A nanobody against the phosphatase Cdc25 from Phytophthora citrophthora

The target is the dual specificity phosphatase Cdc25 from Phytophthora citrophthora, possibly a single domain of it. Cdc25 phosphatases activate cyclin-dependent kinases by removing inhibitory phosphates. The binder is a nanobody, a single antibody domain that contacts its target mainly through three loops, CDR1, CDR2 and CDR3. Both the structures and the binding outcomes below are computed, the outcomes from how well the predicted interfaces score; nothing here has been measured. Residues are numbered sequentially along each chain, not by an antibody scheme.

Target sequence: MPTPEELHGVERISVNDLARVLRSDAESPVIVDVRDEDFELEGHIVNAEHVPSGAFNDDAAVDALVAKFGNKLEIIFHCGHSVTRGPACALRFIERAEAAGVKPHVCILDGGFADFAEVRGLPEEL

Starting nanobody sequence: QVQLQESGGGLVQPGGSLRLSCIASGRDINLRSMGWFRQVPGKERTFVSGIRWSSGDQYYVNSVKGRFTISRDRAKNTVYLQMNSLKPEDTAVYYCAAATPDDDEIYWGQGTQVTVSS

Predicted starting complex, target first:
Amino acid sequence: MPTPEELHGVERISVNDLARVLRSDAESPVIVDVRDEDFELEGHIVNAEHVPSGAFNDDAAVDALVAKFGNKLEIIFHCGHSVTRGPACALRFIERAEAAGVKPHVCILDGGFADFAEVRGLPEEL
Amino acid sequence: QVQLQESGGGLVQPGGSLRLSCIASGRDINLRSMGWFRQVPGKERTFVSGIRWSSGDQYYVNSVKGRFTISRDRAKNTVYLQMNSLKPEDTAVYYCAAATPDDDEIYWGQGTQVTVSS
Repeated sequence: MPTPEELHGVERISVNDLARVLRSDAESPVIVDVRDEDFELEGHIVNAEHVPSGAFNDDAAVDALVAKFGNKLEIIFHCGHSVTRGPACALRFIERAEAAGVKPHVCILDGGFADFAEVRGLPEEL
Repeated sequence: QVQLQESGGGLVQPGGSLRLSCIASGRDINLRSMGWFRQVPGKERTFVSGIRWSSGDQYYVNSVKGRFTISRDRAKNTVYLQMNSLKPEDTAVYYCAAATPDDDEIYWGQGTQVTVSS
């Protein structure tokens, strides 16, 4: 479990702010959903990239994600509640991005999918 | 802990119907979602249909839309899958799945075989 010290300085984005971005004409952020089968059973944010959290234990796998997404405007990580898995995966991505000499804009979705799913009218799909 | 038990599988001819049931049991059960996945030997388990427990909102993979109907009985902690117009490609082991608001685990049943054959 990431400590408060490890998460210091890692930006969190609210569901309401994400909703505003998703409804706009602006370039969409990359959304990385680190859940498992609950991605499908409970639905997910439209266009979310599904990367189960177990993949983040492998440096080579995280390096591949950094290569794919490391220069995007904004990368948002979440799990069910964004307490453990989402924050841990975000920190792993930041660590490997720094090792690769890049500094991506990484956020954690505050409240995770659980809070996202409670807001009516937000785009989600099964 | 949630325990799931499926029933209702069997052998049916193409165009036939089956109704699967899955009952959830355990101490102080609080369900968020229930649903069905299916698995063909040698392939990964894939999503079929789900239902959000409180709202009753229903979700389906495209290949079963219009043929399968998911429903629930909240008093019995039971989910059903009515499968109509069955095709040979629907042949699989069907697994019940459940999620609770209290943790991030998905609970699984043991599976029930559905075989669609002439």

The starting nanobody is modelled against a strongly acidic patch of the target: Glu37, Asp38, Glu40 and Glu42, with Leu41 as a greasy spot among them. Nearby lie target Arg85, which pairs with nanobody Asp104, and the target's C-terminal stretch, where Glu124 pairs with nanobody Arg52 and Leu126 lies against nanobody Tyr59. Nanobody Arg32 forms a salt bridge with target Glu42. Framework residues Phe37, Phe47 and Trp108 cover Glu37, Glu40 and Leu41, and Ile106 in CDR3 sits against Asp38 and Leu41.

Each trial changes the best design so far and is compared with it.

Trial 1. For binding to the target, Arg32Asn + Tyr59Lys is predicted to be beneficial. In CDR1, Arg32 gives up its salt bridge with target Glu42, and Asn32 makes a hydrogen bond to the same residue. In CDR2, Tyr59 rests against target Leu126; Lys59 keeps that contact and adds a hydrogen bond to the Leu126 backbone. The new bond may help, since lysine joins a long aliphatic chain to a polar tip, but the two changes are not separated. Both are carried forward.

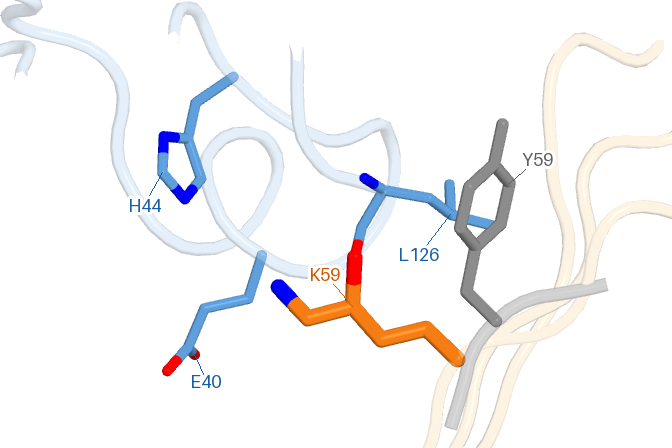
Close-up of Tyr59Lys with target residues Glu40, His44 and Leu126; the old side chain is gray, the new one orange and the target's residues blue. Dashes in these pictures mark polar contacts in a single prediction; the text follows the consensus of the predictions, so the two can differ.

Trial 2. With Ser33Glu + Asp57Gln + Ile106Thr in place, the target is predicted to be engaged far worse than by the best design so far. Ser33 in CDR1 sits against target Leu41 and Glu42, Asp57 in CDR2 only grazes Leu126, and Ile106 in CDR3 covers Asp38 and Leu41. The variant has no reliable predicted placement, so its new contacts cannot be read. A likely problem is Glu33, which would bring negative charge towards target Glu42, though the loss of greasy Ile106 could also contribute. The best design stays as it was.

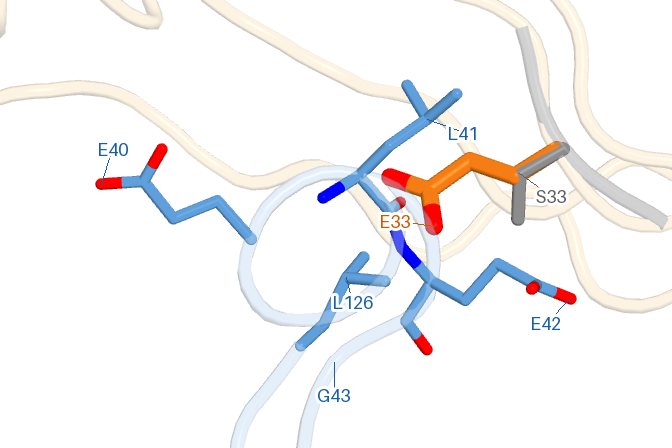
Close-up of Ser33Glu, laid onto the earlier design's pose, with target residues Glu40, Leu41, Glu42, Gly43 and Leu126.

Trial 3. The Ser33Leu + Gly35Ala + Asp102Phe variant is a drop; it is predicted to bind the target far worse. Ser33 again starts against target Leu41 and Glu42. Gly35, also in CDR1, lies at the edge of Leu41, and Asp102 in CDR3 makes slight contact with target His81. All three replacements are bulkier, and the model no longer settles on a dependable docking. Added bulk at a close-fitting surface is a plausible reason, but which residue matters most is unknown. None of the changes is kept.

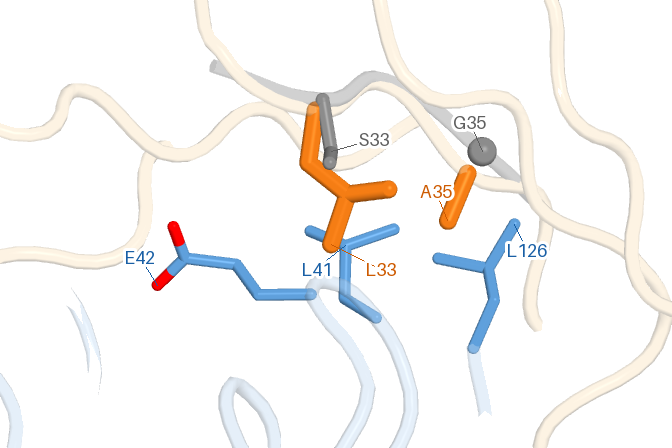
Close-up of Ser33Leu and Gly35Ala, laid onto the earlier design's pose, with target residues Leu41, Glu42 and Leu126.

Trial 4. Here Met34Ser is examined. Predicted binding to the target is essentially unaffected by it. Position 34 is in CDR1, where Met34 has only a marginal contact with target Leu41, and Ser34 has the same. With so little contact to lose, a near-neutral result is unsurprising. The change is not carried forward, and Met34 remains.

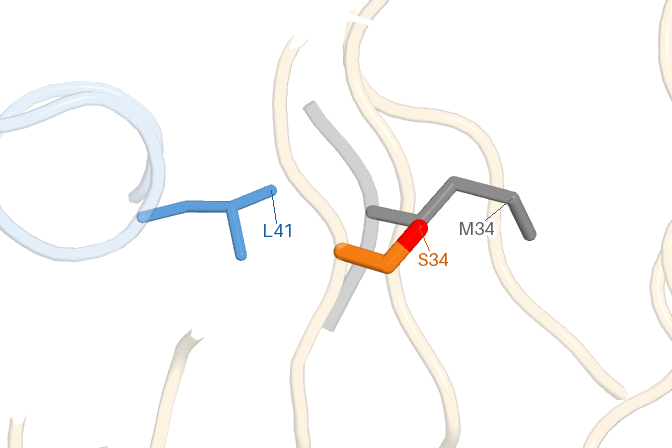
Close-up of Met34Ser with target residue Leu41.

Trial 5. With Asn32Arg + Ala99Leu + Asp103Ser applied, binding to the target is presumably enhanced. Arg32 replaces the hydrogen bond of Asn32 with a salt bridge to target Glu42, and also lies against that residue. In CDR3, Ala99 touches only Glu42, whereas Leu99 reaches Asp38, Leu41 and Glu42. Position 103 stays at the fringe of His81. Elsewhere, nanobody Ser33 gains a hydrogen bond to Glu42, and Asp104 gains contact with Gly80 and a hydrogen bond to His81. Leucine's larger nonpolar side chain plausibly suits Leu41, but the gain belongs to the set. All three changes are carried forward, returning position 32 to arginine.

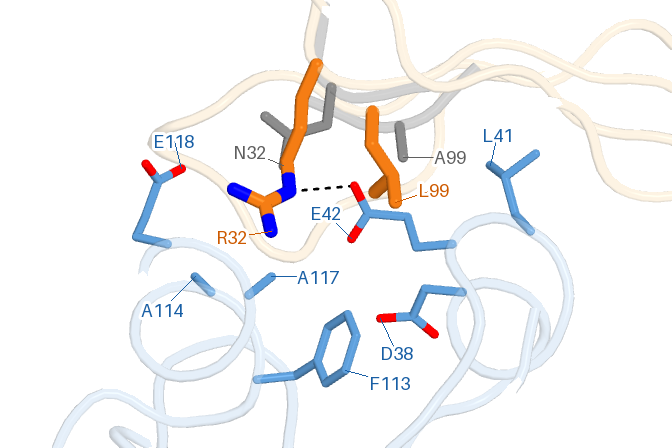
Close-up of Asn32Arg and Ala99Leu with target residues Asp38, Leu41, Glu42, Phe113, Ala114, Ala117 and Glu118.

Trial 6. For binding to the target, Pro101Thr + Ser103Asn is predicted to be beneficial. Both positions are in CDR3 near target His81. The backbone of residue 101 keeps its hydrogen bond to His81 after the change, and residue 103 still makes only slight contact there. The visible difference is at unchanged Asp104, whose side chain gains a hydrogen bond to the Gly80 backbone. The loop may present Asp104 better, but the direct contacts of the changed residues do not explain the gain. Both changes are carried forward.

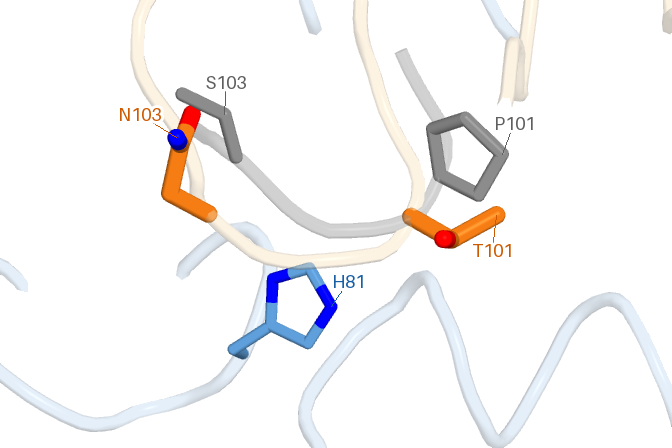
Close-up of Pro101Thr and Ser103Asn with target residue His81.

Trial 7. With Gly35Asp + Asp104Ser in place, the target is predicted to be engaged far worse than by the best design so far. Asp104 is a busy CDR3 residue: it hydrogen-bonds to the backbone of target Gly80 and His81 and to the His81 side chain, and forms a salt bridge with Arg85. Serine is shorter and uncharged, so it cannot replace that salt bridge. Asp35 meanwhile places a charge where glycine skirts Leu41. No trustworthy pose emerges, and the two effects cannot be told apart. The best design is unchanged.

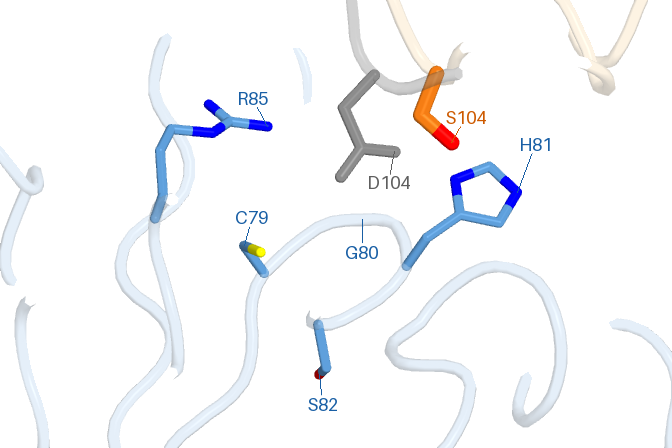
Close-up of Asp104Ser, laid onto the earlier design's pose, with target residues Cys79, Gly80, His81, Ser82 and Arg85.

Trial 8. The Met34Ser variant is a keeper; it is predicted to bind the target better. This is the change from trial 4, now made alongside Leu99, Thr101 and Asn103. Residue 34 still only skims target Leu41. At a distance, nanobody Ser54 in CDR2 gains a hydrogen bond to target Glu118, while Arg32 loses some contact with Glu42 but keeps its salt bridge. The benefit therefore seems indirect and dependent on the surrounding sequence; the contacts at position 34 do not account for it. Ser34 is carried forward.

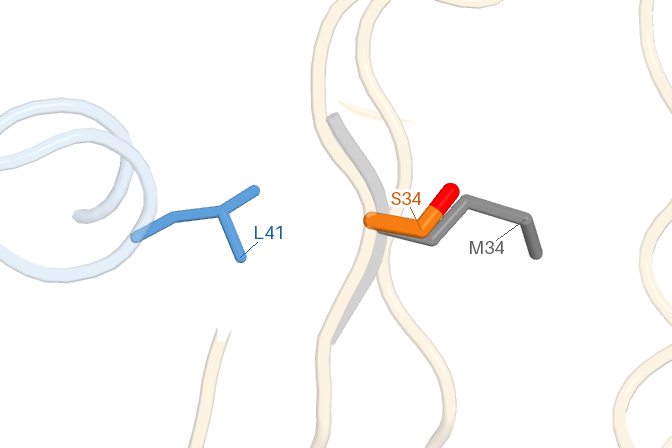
Close-up of Met34Ser with target residue Leu41.

Trial 9. Here Gly35Ser + Asp104Thr is examined. Predicted binding to the target is strongly diminished by it. Asp104 has been holding target Gly80 and His81 through several hydrogen bonds. Threonine keeps a hydroxyl but lacks aspartate's negative charge, which may be why it is a poor substitute. Ser35 also adds bulk beside Leu41, so the blame remains shared. The predicted placement is again too uncertain to read contacts from. Neither change is kept.

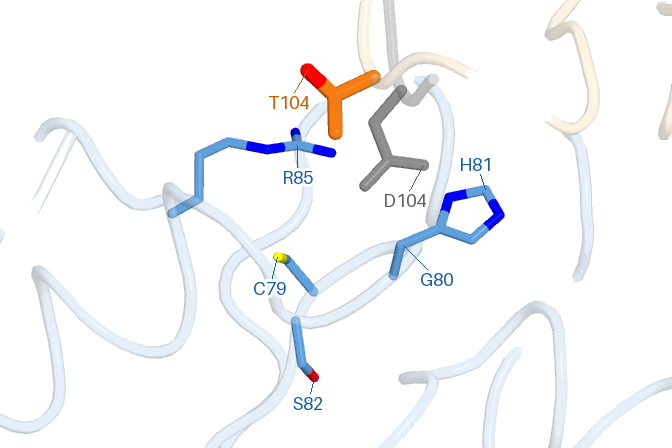
Close-up of Asp104Thr, laid onto the earlier design's pose, with target residues Cys79, Gly80, His81, Ser82 and Arg85.

Trial 10. With Leu99Lys + Asn103Asp applied, binding to the target is presumably much reduced. Lys99 does form salt bridges with target Asp38 and Glu42, but loses the contact that Leu99 makes with Leu41. Asp103 stays at the margin of His81. The whole nanobody shifts, and the hydrogen bonds from Ser54 to Glu118 and from Asp104 to His81 disappear. The new charge pairs apparently do not make up for these losses, although the share due to Asp103 is unknown. Leu99 and Asn103 remain.

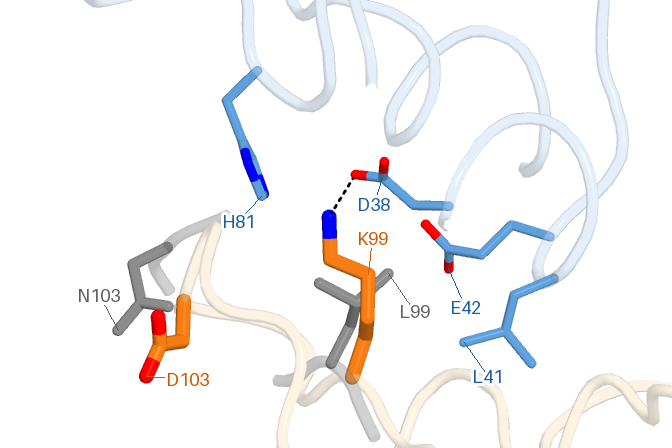
Close-up of Leu99Lys and Asn103Asp with target residues Asp38, Leu41, Glu42 and His81.

Trial 11. For binding to the target, Asp57Ser + Leu99Val is predicted to be harmful. Residue 57 in CDR2 has no lasting contact with the target before or after. Val99 touches only Glu42, whereas Leu99 also covers Asp38 and Leu41. Valine is nonpolar but shorter, so lost reach is the likelier explanation, though the paired change leaves some doubt. The best design stays as it was.

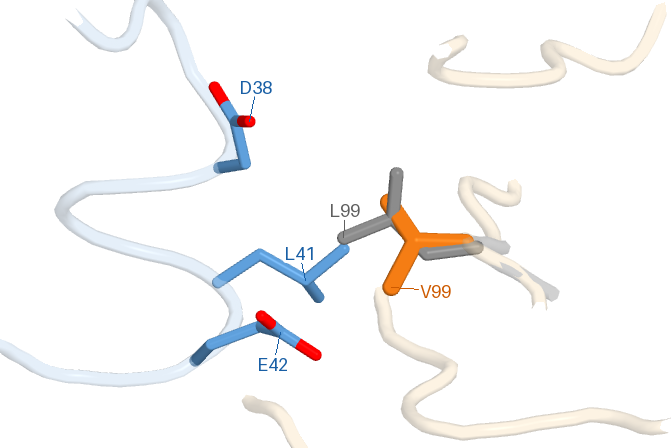
Close-up of Leu99Val with target residues Asp38, Leu41 and Glu42.

Trial 12. With Ser33Phe + Gln58Phe in place, the target is predicted to be engaged far worse than by the best design so far. Ser33 hydrogen-bonds to target Glu42 and lies against it; phenylalanine cannot make that bond with its side chain and is much larger. Gln58 in CDR2 has no stable contact to lose. The docking becomes unreliable, plausibly because of Phe33, but Phe58 is not excluded. Neither change is carried forward.

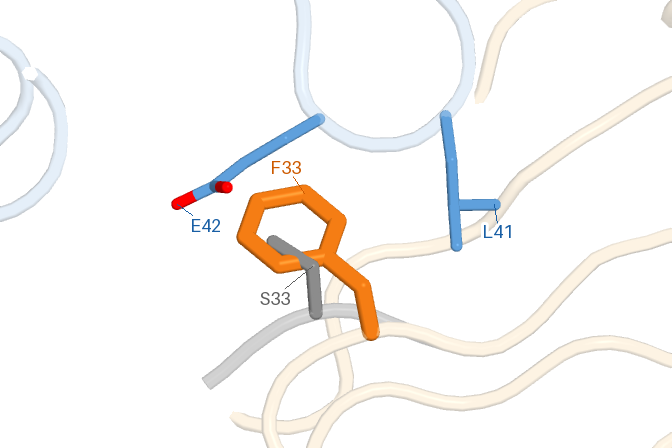
Close-up of Ser33Phe with target residues Leu41 and Glu42.

Trial 13. The Arg32Asn + Ser33Ala + Leu99Lys variant is a drop; it is predicted to bind the target far worse. Arg32 now has a salt bridge with target Glu42, a hydrogen bond to His81 and contact with Ala114. Asn32 would lose the charge, Ala33 the side-chain hydrogen bond to Glu42, and Lys99 the nonpolar fit near Leu41. Any of these could hurt, and with no firm pose they cannot be ranked. The best design is unchanged.

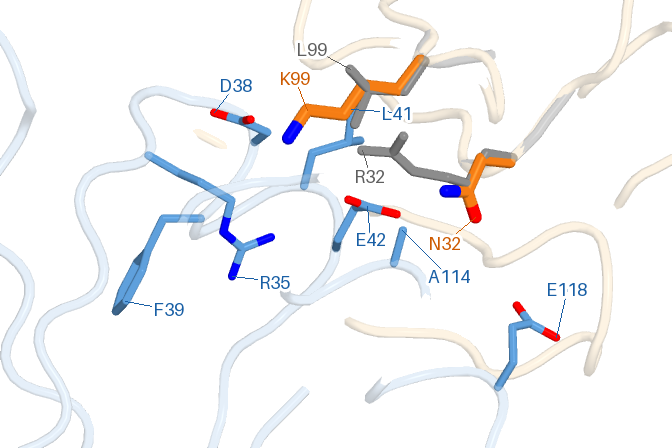
Close-up of Leu99Lys and Arg32Asn, laid onto the earlier design's pose, with target residues Arg35, Asp38, Phe39, Leu41, Glu42, Ala114 and Glu118.

Trial 14. Here Lys59Thr is examined. Predicted binding to the target is diminished by it. Both side chains rest against target Leu126, so the listed contacts do not reveal the cause. Threonine is shorter and lacks lysine's positive charge, which may matter near such an acidic surface. Because this change is made alone, the loss can be assigned to position 59. Lys59 stays.

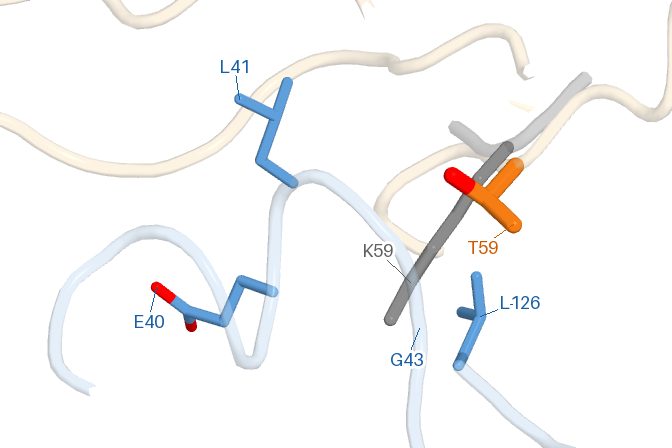
Close-up of Lys59Thr with target residues Glu40, Leu41, Gly43 and Leu126.

Trial 15. With Ser55Asp + Asp104Ser applied, binding to the target is presumably reduced. Ser55 in CDR2 has a faint contact with target Arg120, which Asp55 does not keep. Ser104 loses the hydrogen bonds to Gly80 and His81, leaving only slight contact with Asp38, His81 and Arg85. Contacts also vanish between Ser54 and Glu118, Lys59 and Leu126, and Leu99 and Asp38. Losing the charged Asp104 is a reasonable explanation, but Asp55 changes too. Neither change is kept.

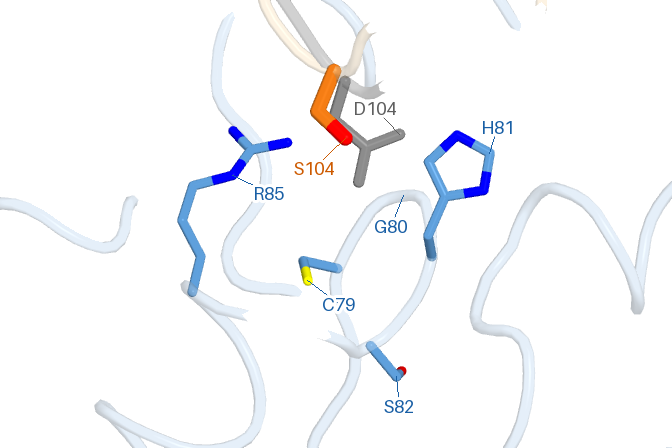
Close-up of Asp104Ser with target residues Cys79, Gly80, His81, Ser82 and Arg85.

The overall best is the design from trial 8, predicted to bind far better than the start. It differs from the start by Met34Ser + Tyr59Lys + Ala99Leu + Pro101Thr + Asp103Asn, with Arg32 back in place.

Final nanobody sequence: QVQLQESGGGLVQPGGSLRLSCIASGRDINLRSSGWFRQVPGKERTFVSGIRWSSGDQKYVNSVKGRFTISRDRAKNTVYLQMNSLKPEDTAVYYCAALTTDNDEIYWGQGTQVTVSS

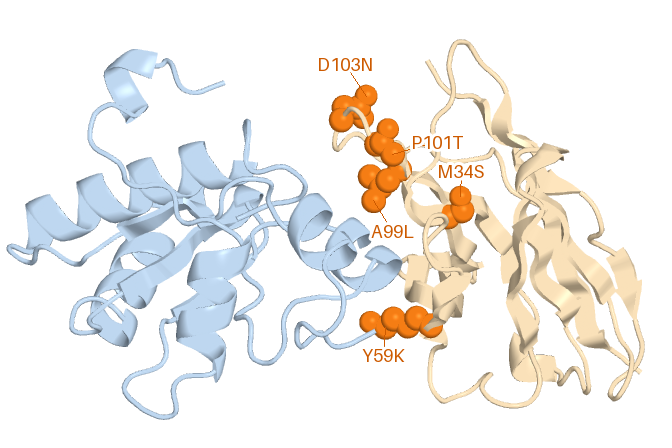
The whole final complex, with the target pale blue, the nanobody pale orange and the side chains that differ from the start shown as orange spheres.

The predictions favor a binder that answers the target's acidic patch with well-placed positive charge and its Leu41 with a fitted nonpolar side chain. In the final model, nanobody Arg32 pairs with Glu42 and Arg52 with Glu124. Asparagine at 32 accompanied both a gain and a loss, so its value depends on context. Position 59 favors lysine over threonine, the clearest single-residue result here. Position 99 favors leucine: valine reaches less, and lysine's salt bridges did not rescue binding, though each was tested in company.

Position 104 favors aspartate, which holds the Gly80 and His81 loop; serine and threonine fared worse each time, always with a second change. Position 33 favors small, polar serine, since glutamate, leucine, phenylalanine and alanine all appeared in much weaker variants. Gly35 is best left alone on similar, equally shared evidence. Serine at 34 helps only in the later background. Phe37, Phe47 and Trp108 line the acidic patch and Leu41 but were never tested, so their importance is inferred from contacts alone. What to avoid, then, is bulk or negative charge at position 33, loss of the charge at 104, and trading the nonpolar contact at 99 for another salt bridge.